The target is a TraR/DksA family transcriptional regulator from Jatrophihabitans, or possibly one domain of it.

Target sequence: MSRSTIHIRHDVPSPRLSKEQLAVLRGMLIQQREFRVDQLTELHRPSPSGPLSSPEPEIFRSLVAGARAALHEVQAALWRMEDGHYGRCVTCDGPVEIERLEILPQTSQCMACLRGPSR

The starting design is a 91-residue minibinder: MEEIIKAWRKFKESGKPLLDQIIDDILWLAMKIEKEKSKEKLERYKRFIGIIINAVAKYYLRKGIDEEDAEILLKLLEELEKEVEEKLKKL

Predicted complex (target, then binder):
Amino acid sequence: MSRSTIHIRHDVPSPRLSKEQLAVLRGMLIQQREFRVDQLTELHRPSPSGPLSSPEPEIFRSLVAGARAALHEVQAALWRMEDGHYGRCVTCDGPVEIERLEILPQTSQCMACLRGPSR
Amino acid sequence: MEEIIKAWRKFKESGKPLLDQIIDDILWLAMKIEKEKSKEKLERYKRFIGIIINAVAKYYLRKGIDEEDAEILLKLLEELEKEVEEKLKKL
Repeated sequence: MSRSTIHIRHDVPSPRLSKEQLAVLRGMLIQQREFRVDQLTELHRPSPSGPLSSPEPEIFRSLVAGARAALHEVQAALWRMEDGHYGRCVTCDGPVEIERLEILPQTSQCMACLRGPSR
Repeated sequence: MEEIIKAWRKFKESGKPLLDQIIDDILWLAMKIEKEKSKEKLERYKRFIGIIINAVAKYYLRKGIDEEDAEILLKLLEELEKEVEEKLKKL
């Protein structure tokens, strides 16, 4: 339920994400979630906007894979906001750089963890 | 549409994941805006375009993408934004 065992942030008292910043980022994530749900719905049905002249399999596959990955990340980021862990790397529990969150609010790992354990 | 597809190939060949996703979104939006008749969906597309424009501008200012790539992406996004605004005015 709640994560009462979560200790304070490493750089306490660091106001890296204010309530105002969180509200803006949450709004961005909600808009992205709506977009991705619509995108996946449209990709899986006959489009009322008409077909591309010839839907290339490479383009279609890229769009589907990208939309699925983006939706998953957005939903996970919204969950982290509800759980009180947004802005913390899911791997090392250190802070995710604010400049990354401002561009990619769905990101879950700090730069070091993103590069280290994965290829 | 022809310009967007050329840009799509350029960014897919570059292998930069963030730019890869952005150009995919631009291509998909271009296809959808042309034929979309729902005011609600067009307003969602407009909001999403604005989010991407802001992200590209901020990423460029922080030296996350080079000037040439940012100019290409922003030009395409601003054209989409204008197109969706024009369609919304007619609904």

The site is mostly helical, taking in the target's Q31 to L43, E58 to A67, and E99 to L104, with some loop residues between. Every structure and binding effect described here is a computed prediction, not a measurement. Each step edits the baseline, meaning the best design so far, and edits always name binder residues.

Which better describes the W28->P variant: a stronger predicted binder than the baseline, or a weaker one? A far weaker one. The tryptophan, in the binder's second helix, lies against the target's F35, Q39, E42, L43 and L63. With proline, no reliable complex emerges. Proline removes a broad ring and tends to break helices, and either effect could be responsible.

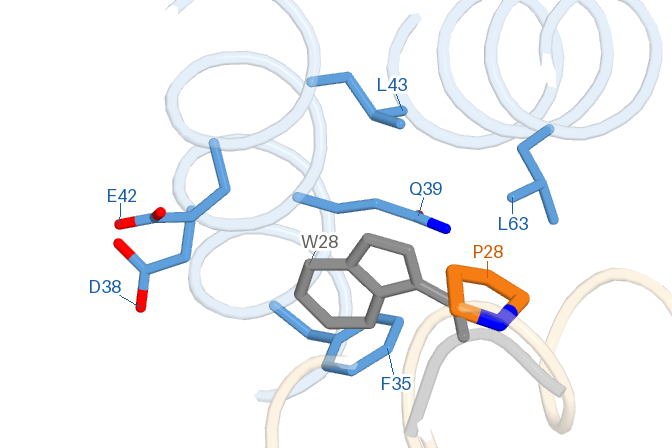
W28->P laid onto the earlier pose near the target's F35, Q39, E42, L43 and L63, with the old side chain gray, the new one orange and target residues blue. These views use one predicted model apiece and draw its polar contacts as dashes; a bond that most other predictions lack is treated as absent in the text.

Would the A55->L variant be preferred over the baseline for engaging the target? Yes, it is predicted to bind better. Alanine, in the third helix, only grazes the target's I103, whereas leucine reaches both I103 and L104. The longer nonpolar side chain probably covers more of this greasy patch. The variant becomes the baseline.

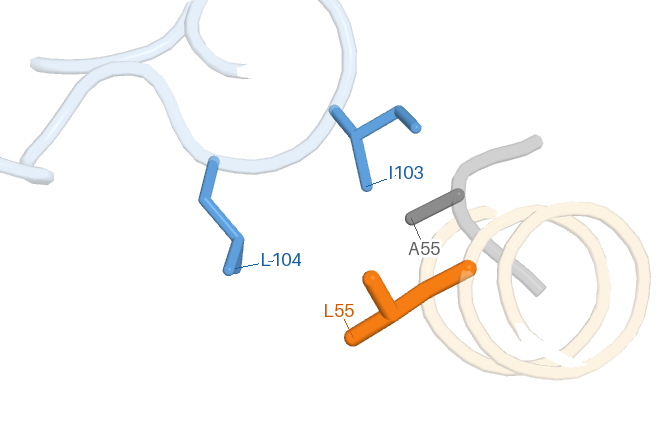
A55->L beside the target's I103 and L104.

Is the variant with R9->Y and F48->Q a weaker or stronger partner for the target? Stronger, by prediction. In the first helix, position 9 trades a salt bridge with the target's E56 for a light touch on E58. In the third, glutamine keeps phenylalanine's contact with the target's F35, and its amide adds a hydrogen bond to Q32. The binder's R47 also settles against the target's Q31. Neither edit can be credited alone, and both are carried forward.

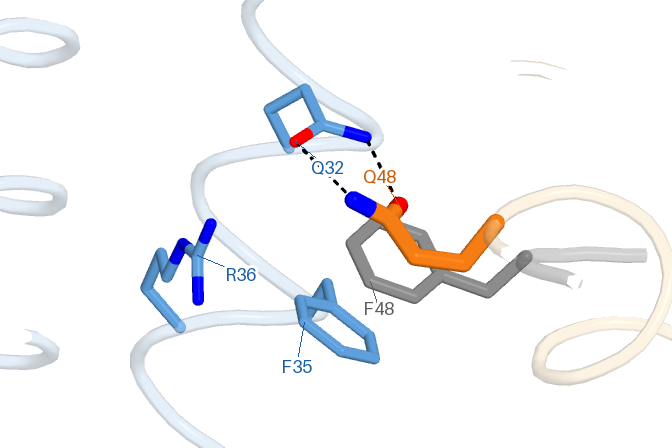
F48->Q with the target's Q32, F35 and R36.

Assuming the Y45->D variant were built, would it beat the baseline at binding? Probably not; they are predicted to be about even. The third-helix tyrosine only skims the target's F35 and D38, and aspartate still skims F35, so there seems little to lose. Contacts elsewhere come and go, and the baseline stands.

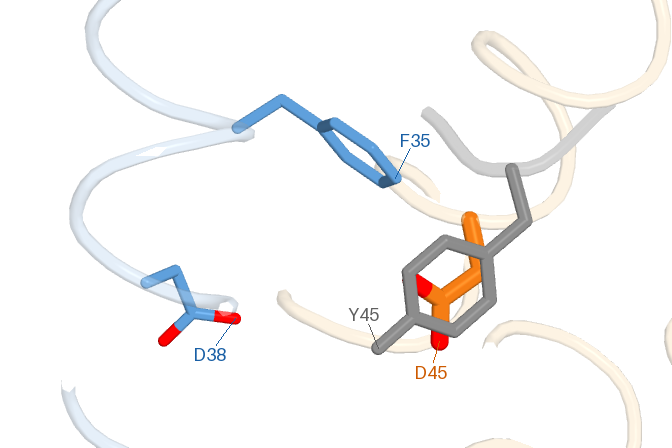
Y45->D near the target's F35 and D38.

Does W8->E compromise predicted binding relative to the baseline? Yes, it does. This first-helix tryptophan rests on the target's E58, I59 and S62, while glutamate only brushes I59 and S62. Giving up that packing while bringing a negative charge near E58 is a plausible cause. The edit is dropped.

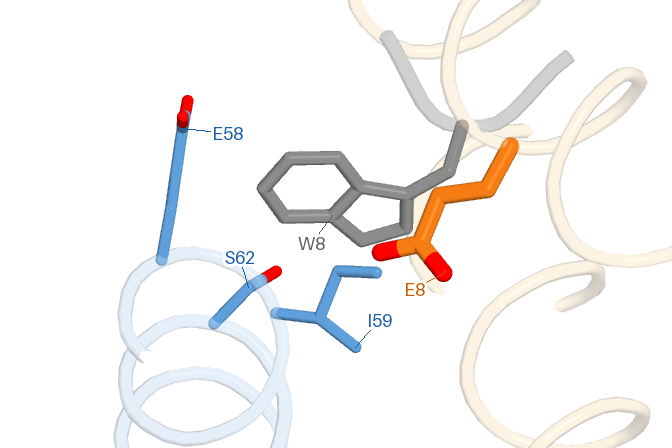
W8->E facing the target's E58, I59 and S62.

Is the L29->M variant better described as a stronger or a weaker binder than the baseline? Neither; the two are predicted to bind about equally. Both side chains reach from the second helix to the target's F35, and their similar size and nonpolar character probably make them interchangeable. The binder's R44 gains a salt bridge with the target's D38, to no evident benefit. Leucine stays.

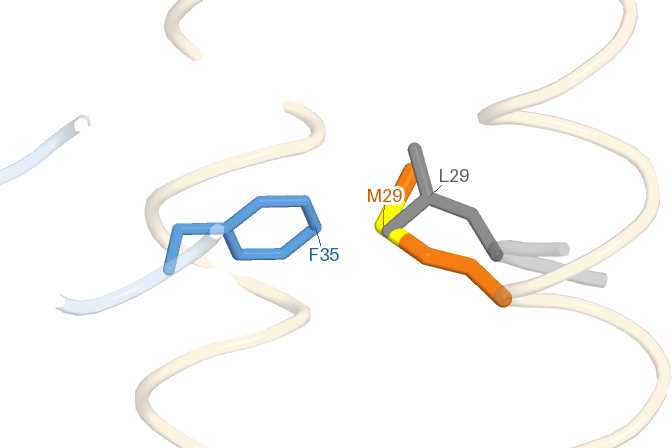
L29->M against the target's F35.

Would a variant with W8->H, D24->L and Y59->L be preferred over the baseline? Yes, its computed binding is better. In the second helix, L24 gives up aspartate's hydrogen bond to the target's S62 but still lies against S62 and L63, the latter a natural partner for leucine. In the third, L59 meets the target's I103, where tyrosine only grazed R100 and L114.

The binder's H8 makes much less contact than tryptophan did, though without glutamate's negative charge. Nearby, its Y9 now reaches the target's I59, and its K12 swaps a hydrogen bond to S62 for a salt bridge with E58. Better nonpolar matching may explain the gain, but no edit is isolated. All three enter the baseline.

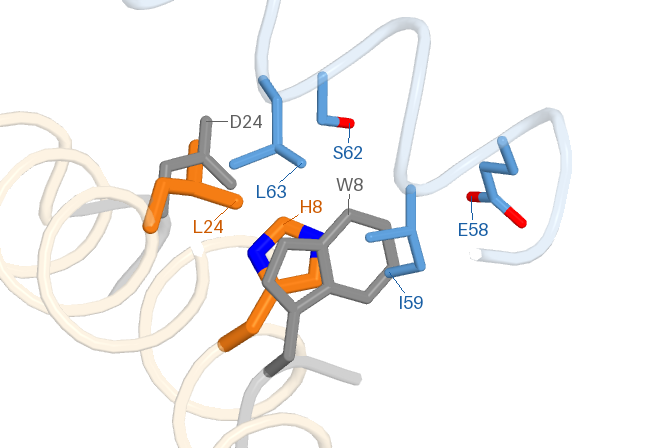
D24->L and W8->H with the target's E58, I59, S62 and L63.

Do K12->R, K32->Y and L55->A together make a weaker or stronger partner? Apparently neither, in the model. Arginine preserves the first helix's salt bridge with the target's E58. Tyrosine, in the second helix, still leans on the target's E42 but cannot form lysine's salt bridge. L55 by now only brushes the target's I103 and L104, which may be why returning to alanine is tolerated in this combination. The baseline is unchanged.

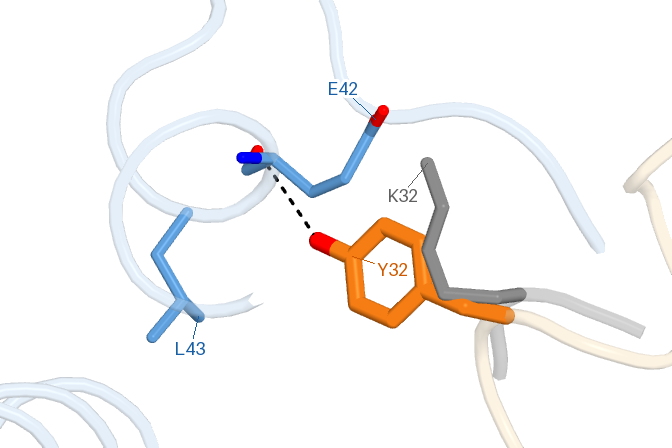
K32->Y beside the target's E42 and L43.

If a variant with Y9->F, L24->V and D25->N were built, would it beat the baseline? Probably not; it is predicted to fall far short. The binder's Y9 hydrogen-bonds to the target's E58 and lies against E58 and I59, while phenylalanine, lacking the hydroxyl, merely grazes E56. The shorter V24 contacts the target's I59 and L63 instead of S62 and L63. N25 hydrogen-bonds to the target's R36 and Q39 but loses aspartate's salt bridge with R36 and its contact with F35.

The whole pose shifts, and the binder's W28 leaves the target's L43. The lost polar pairings may contribute, though the edits cannot be separated. None is kept.

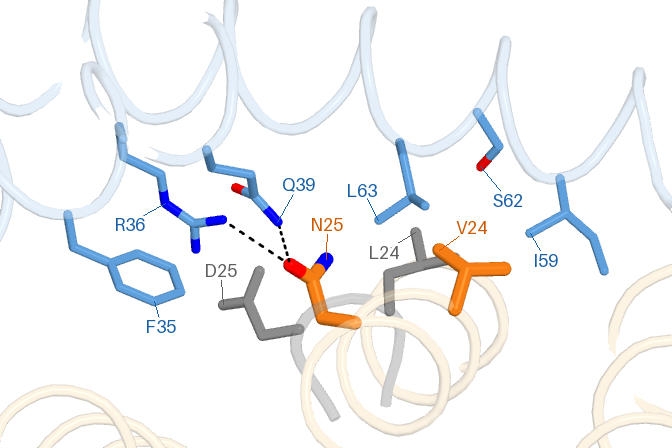
D25->N and L24->V among the target's F35, R36, Q39, I59, S62 and L63.

Do K35->A and Y45->H compromise binding relative to the baseline? No, the prediction roughly matches it. The second helix's K35 loses its hydrogen bond to the target's S53, and position 45 loses a faint touch on D38. Neither replacement holds a lasting contact, which suggests that both positions are peripheral. The baseline remains.

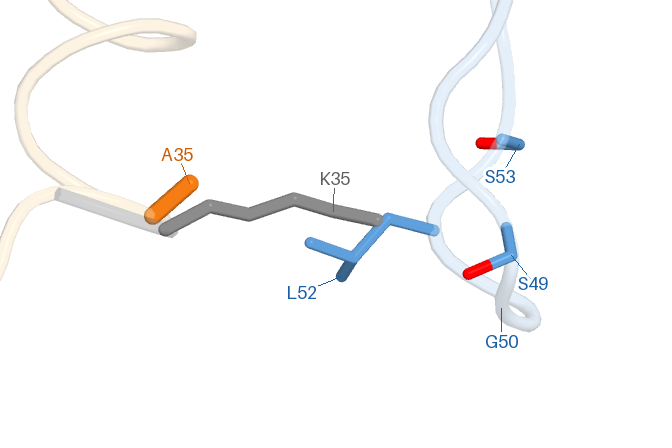
K35->A near the target's S49, G50, L52 and S53.

Which better describes the variant with Y9->D, L29->V and R62->Y: a stronger predicted binder, or a weaker one? A much weaker one. Aspartate at 9 loses tyrosine's hold on the target's E58 and I59, and its charge is ill suited to that acidic neighborhood. Position 29 just grazes the target's F35 either way. In the third helix, Y62 keeps arginine's contact with the target's I103 but not with E99. Position 9 is again a suspect, without being isolated, and the edits are discarded.

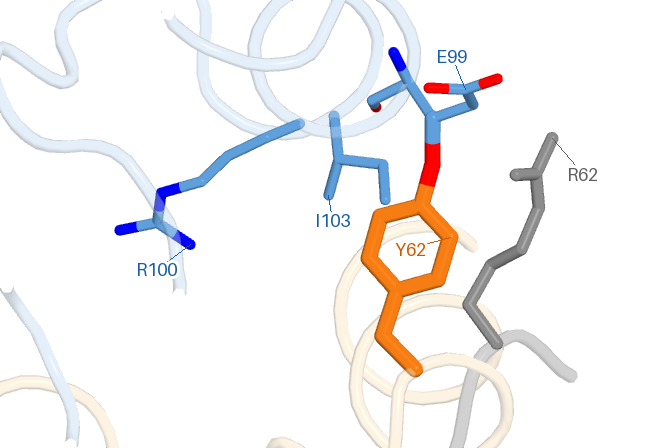
R62->Y with the target's E99, R100 and I103.

Would the L18->W variant be preferred for engaging the target? No, the baseline is predicted to bind better. Leucine, in the second helix, sits against the target's L104. Tryptophan loses that contact and only brushes L114, so the large ring probably cannot fit where leucine does. L18 stays.

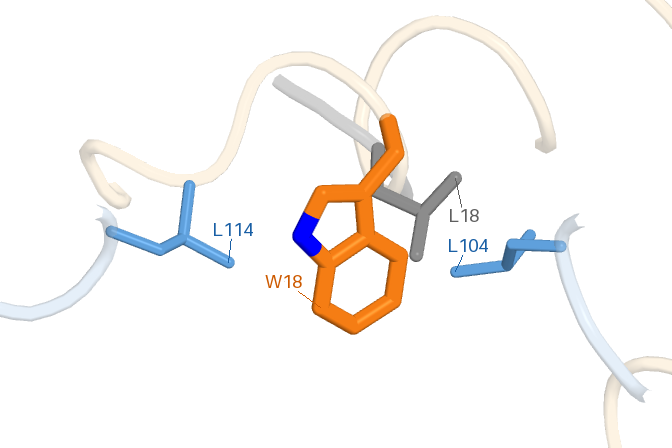
L18->W near the target's L104 and L114.

Is the variant with K32->E, K35->M and I51->Q a weaker or stronger partner? Neither, the computation suggests. E32 replaces a salt bridge to the target's E42 with a nearby like charge. M35 exchanges the hydrogen bond to the target's S53 for contact with P48, and Q51, in the third helix, loosens isoleucine's contact with the target's Q31. The charge reversal looks costly, and the contacts do not clearly explain the tie. The baseline holds.

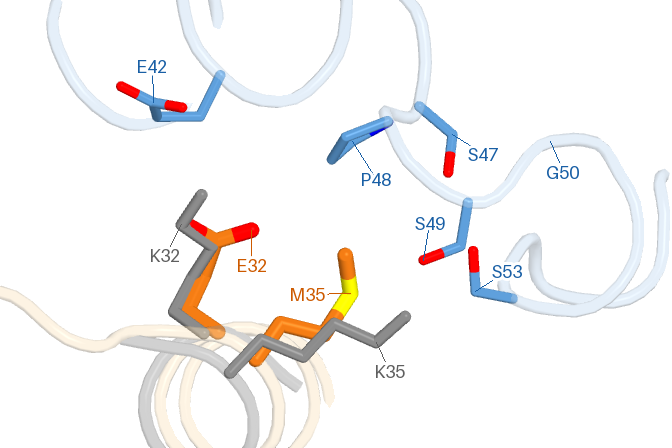
K35->M and K32->E with the target's E42, P48 and S53.

Assuming the D25->V variant were built, would it beat the baseline? Probably not; its predicted binding falls short. Valine still touches the target's F35 from the second helix, but it cannot reproduce aspartate's salt bridge with R36 or hydrogen bond to Q39. This lone edit suggests that the carboxylate matters, consistent with the earlier variant containing N25. Aspartate is retained.

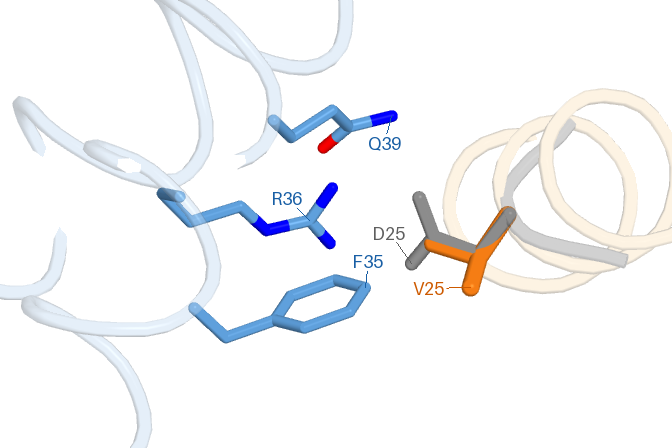
D25->V facing the target's F35, R36 and Q39.

Do Y9->H, W28->E and L59->I compromise predicted binding? Yes, severely. The baseline uses Y9 against the target's E58 and I59, W28 against F35, Q39, E42 and L43, and L59 against I103. The variant yields no trustworthy pose, so its contacts cannot be read. Replacing a broad ring with a negative charge beside the target's E42 is a plausible cause, but the other edits may share the blame. All are dropped.

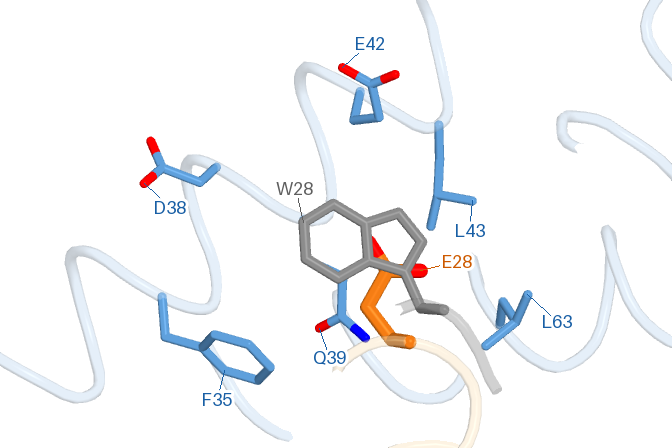
W28->E with the target's F35, D38, Q39, E42, L43 and L63.

Is the K35->E variant a stronger predicted binder than the baseline, or a weaker one? Neither; it is about equivalent. Glutamate gives up the hydrogen bond to the target's S53 and only skims S49 and S53. Since even reversing the charge makes no clear difference, that bond probably contributes little. The baseline keeps lysine.

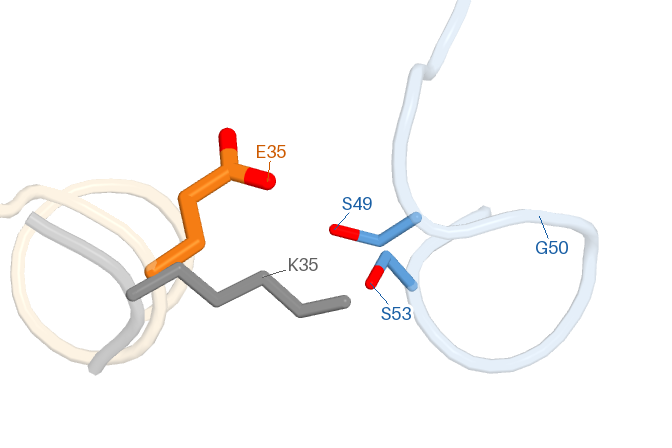
K35->E near the target's S49, G50 and S53.

Would the variant with K35->Y and K58->V be preferred over the baseline? No, the baseline binds better in the model. Y35 finds no stable partner, while V58, in the third helix, touches the target's I103 as lysine did. The binder's Y9, L18 and D25 lose packing against the target's E58, L104 and F35, respectively. Earlier variants tolerated losing the S53 bond, so those wider losses may matter more, but neither edit can be singled out. Both are left behind.

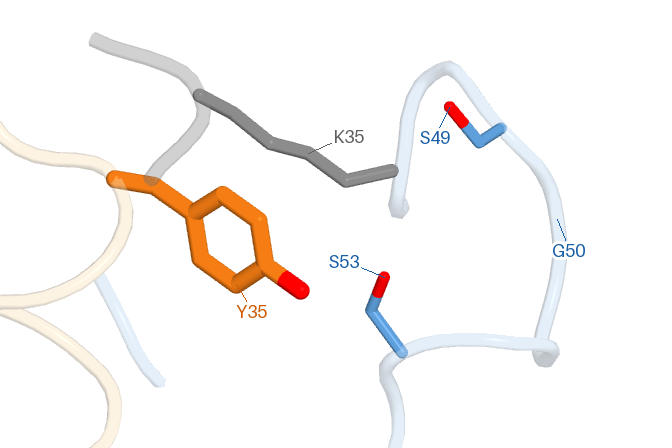
K35->Y near the target's S49, G50 and S53.

The best design overall carries W8->H, R9->Y, D24->L, F48->Q, A55->L and Y59->L. It is predicted to bind far better than the starting design, with a confidently modelled interface.

Final sequence: MEEIIKAHYKFKESGKPLLDQIILDILWLAMKIEKEKSKEKLERYKRQIGIIINLVAKLYLRKGIDEEDAEILLKLLEELEKEVEEKLKKL

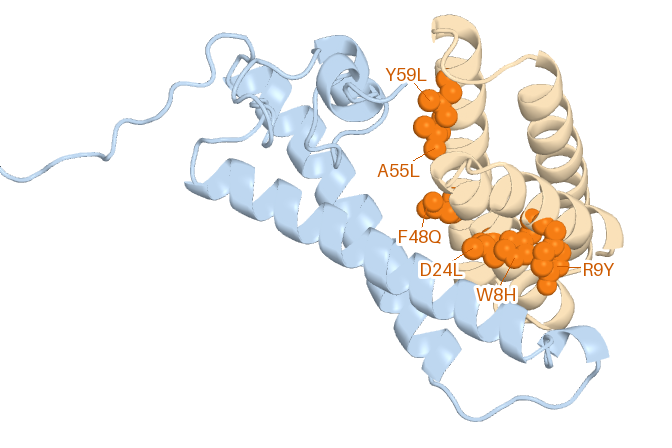
The final complex, with the target pale blue, the binder pale orange and the side chains that differ from the start as orange spheres.

For this target, the predictions favor a binder with tryptophan at 28, spread across the target's F35, Q39, E42 and L43, and aspartate at 25, pairing with R36 and Q39. They favor leucine at binder position 18 against the target's L104. Tyrosine at 9, meeting the target's E58 and I59, also looks valuable, as do leucines at 24 and 59 against L63 and I103 and glutamine at 48 beside F35, although these were only changed alongside other edits. Leucine at 55 helps when introduced but seems less necessary later.

Binder positions 29, 32, 35 and 45 appear more forgiving. The predictions argue against proline at 28, a bulky ring at 18, a nonpolar replacement at 25 and an acid at 8 near the target's E58, and more tentatively against acids at 9 and 28.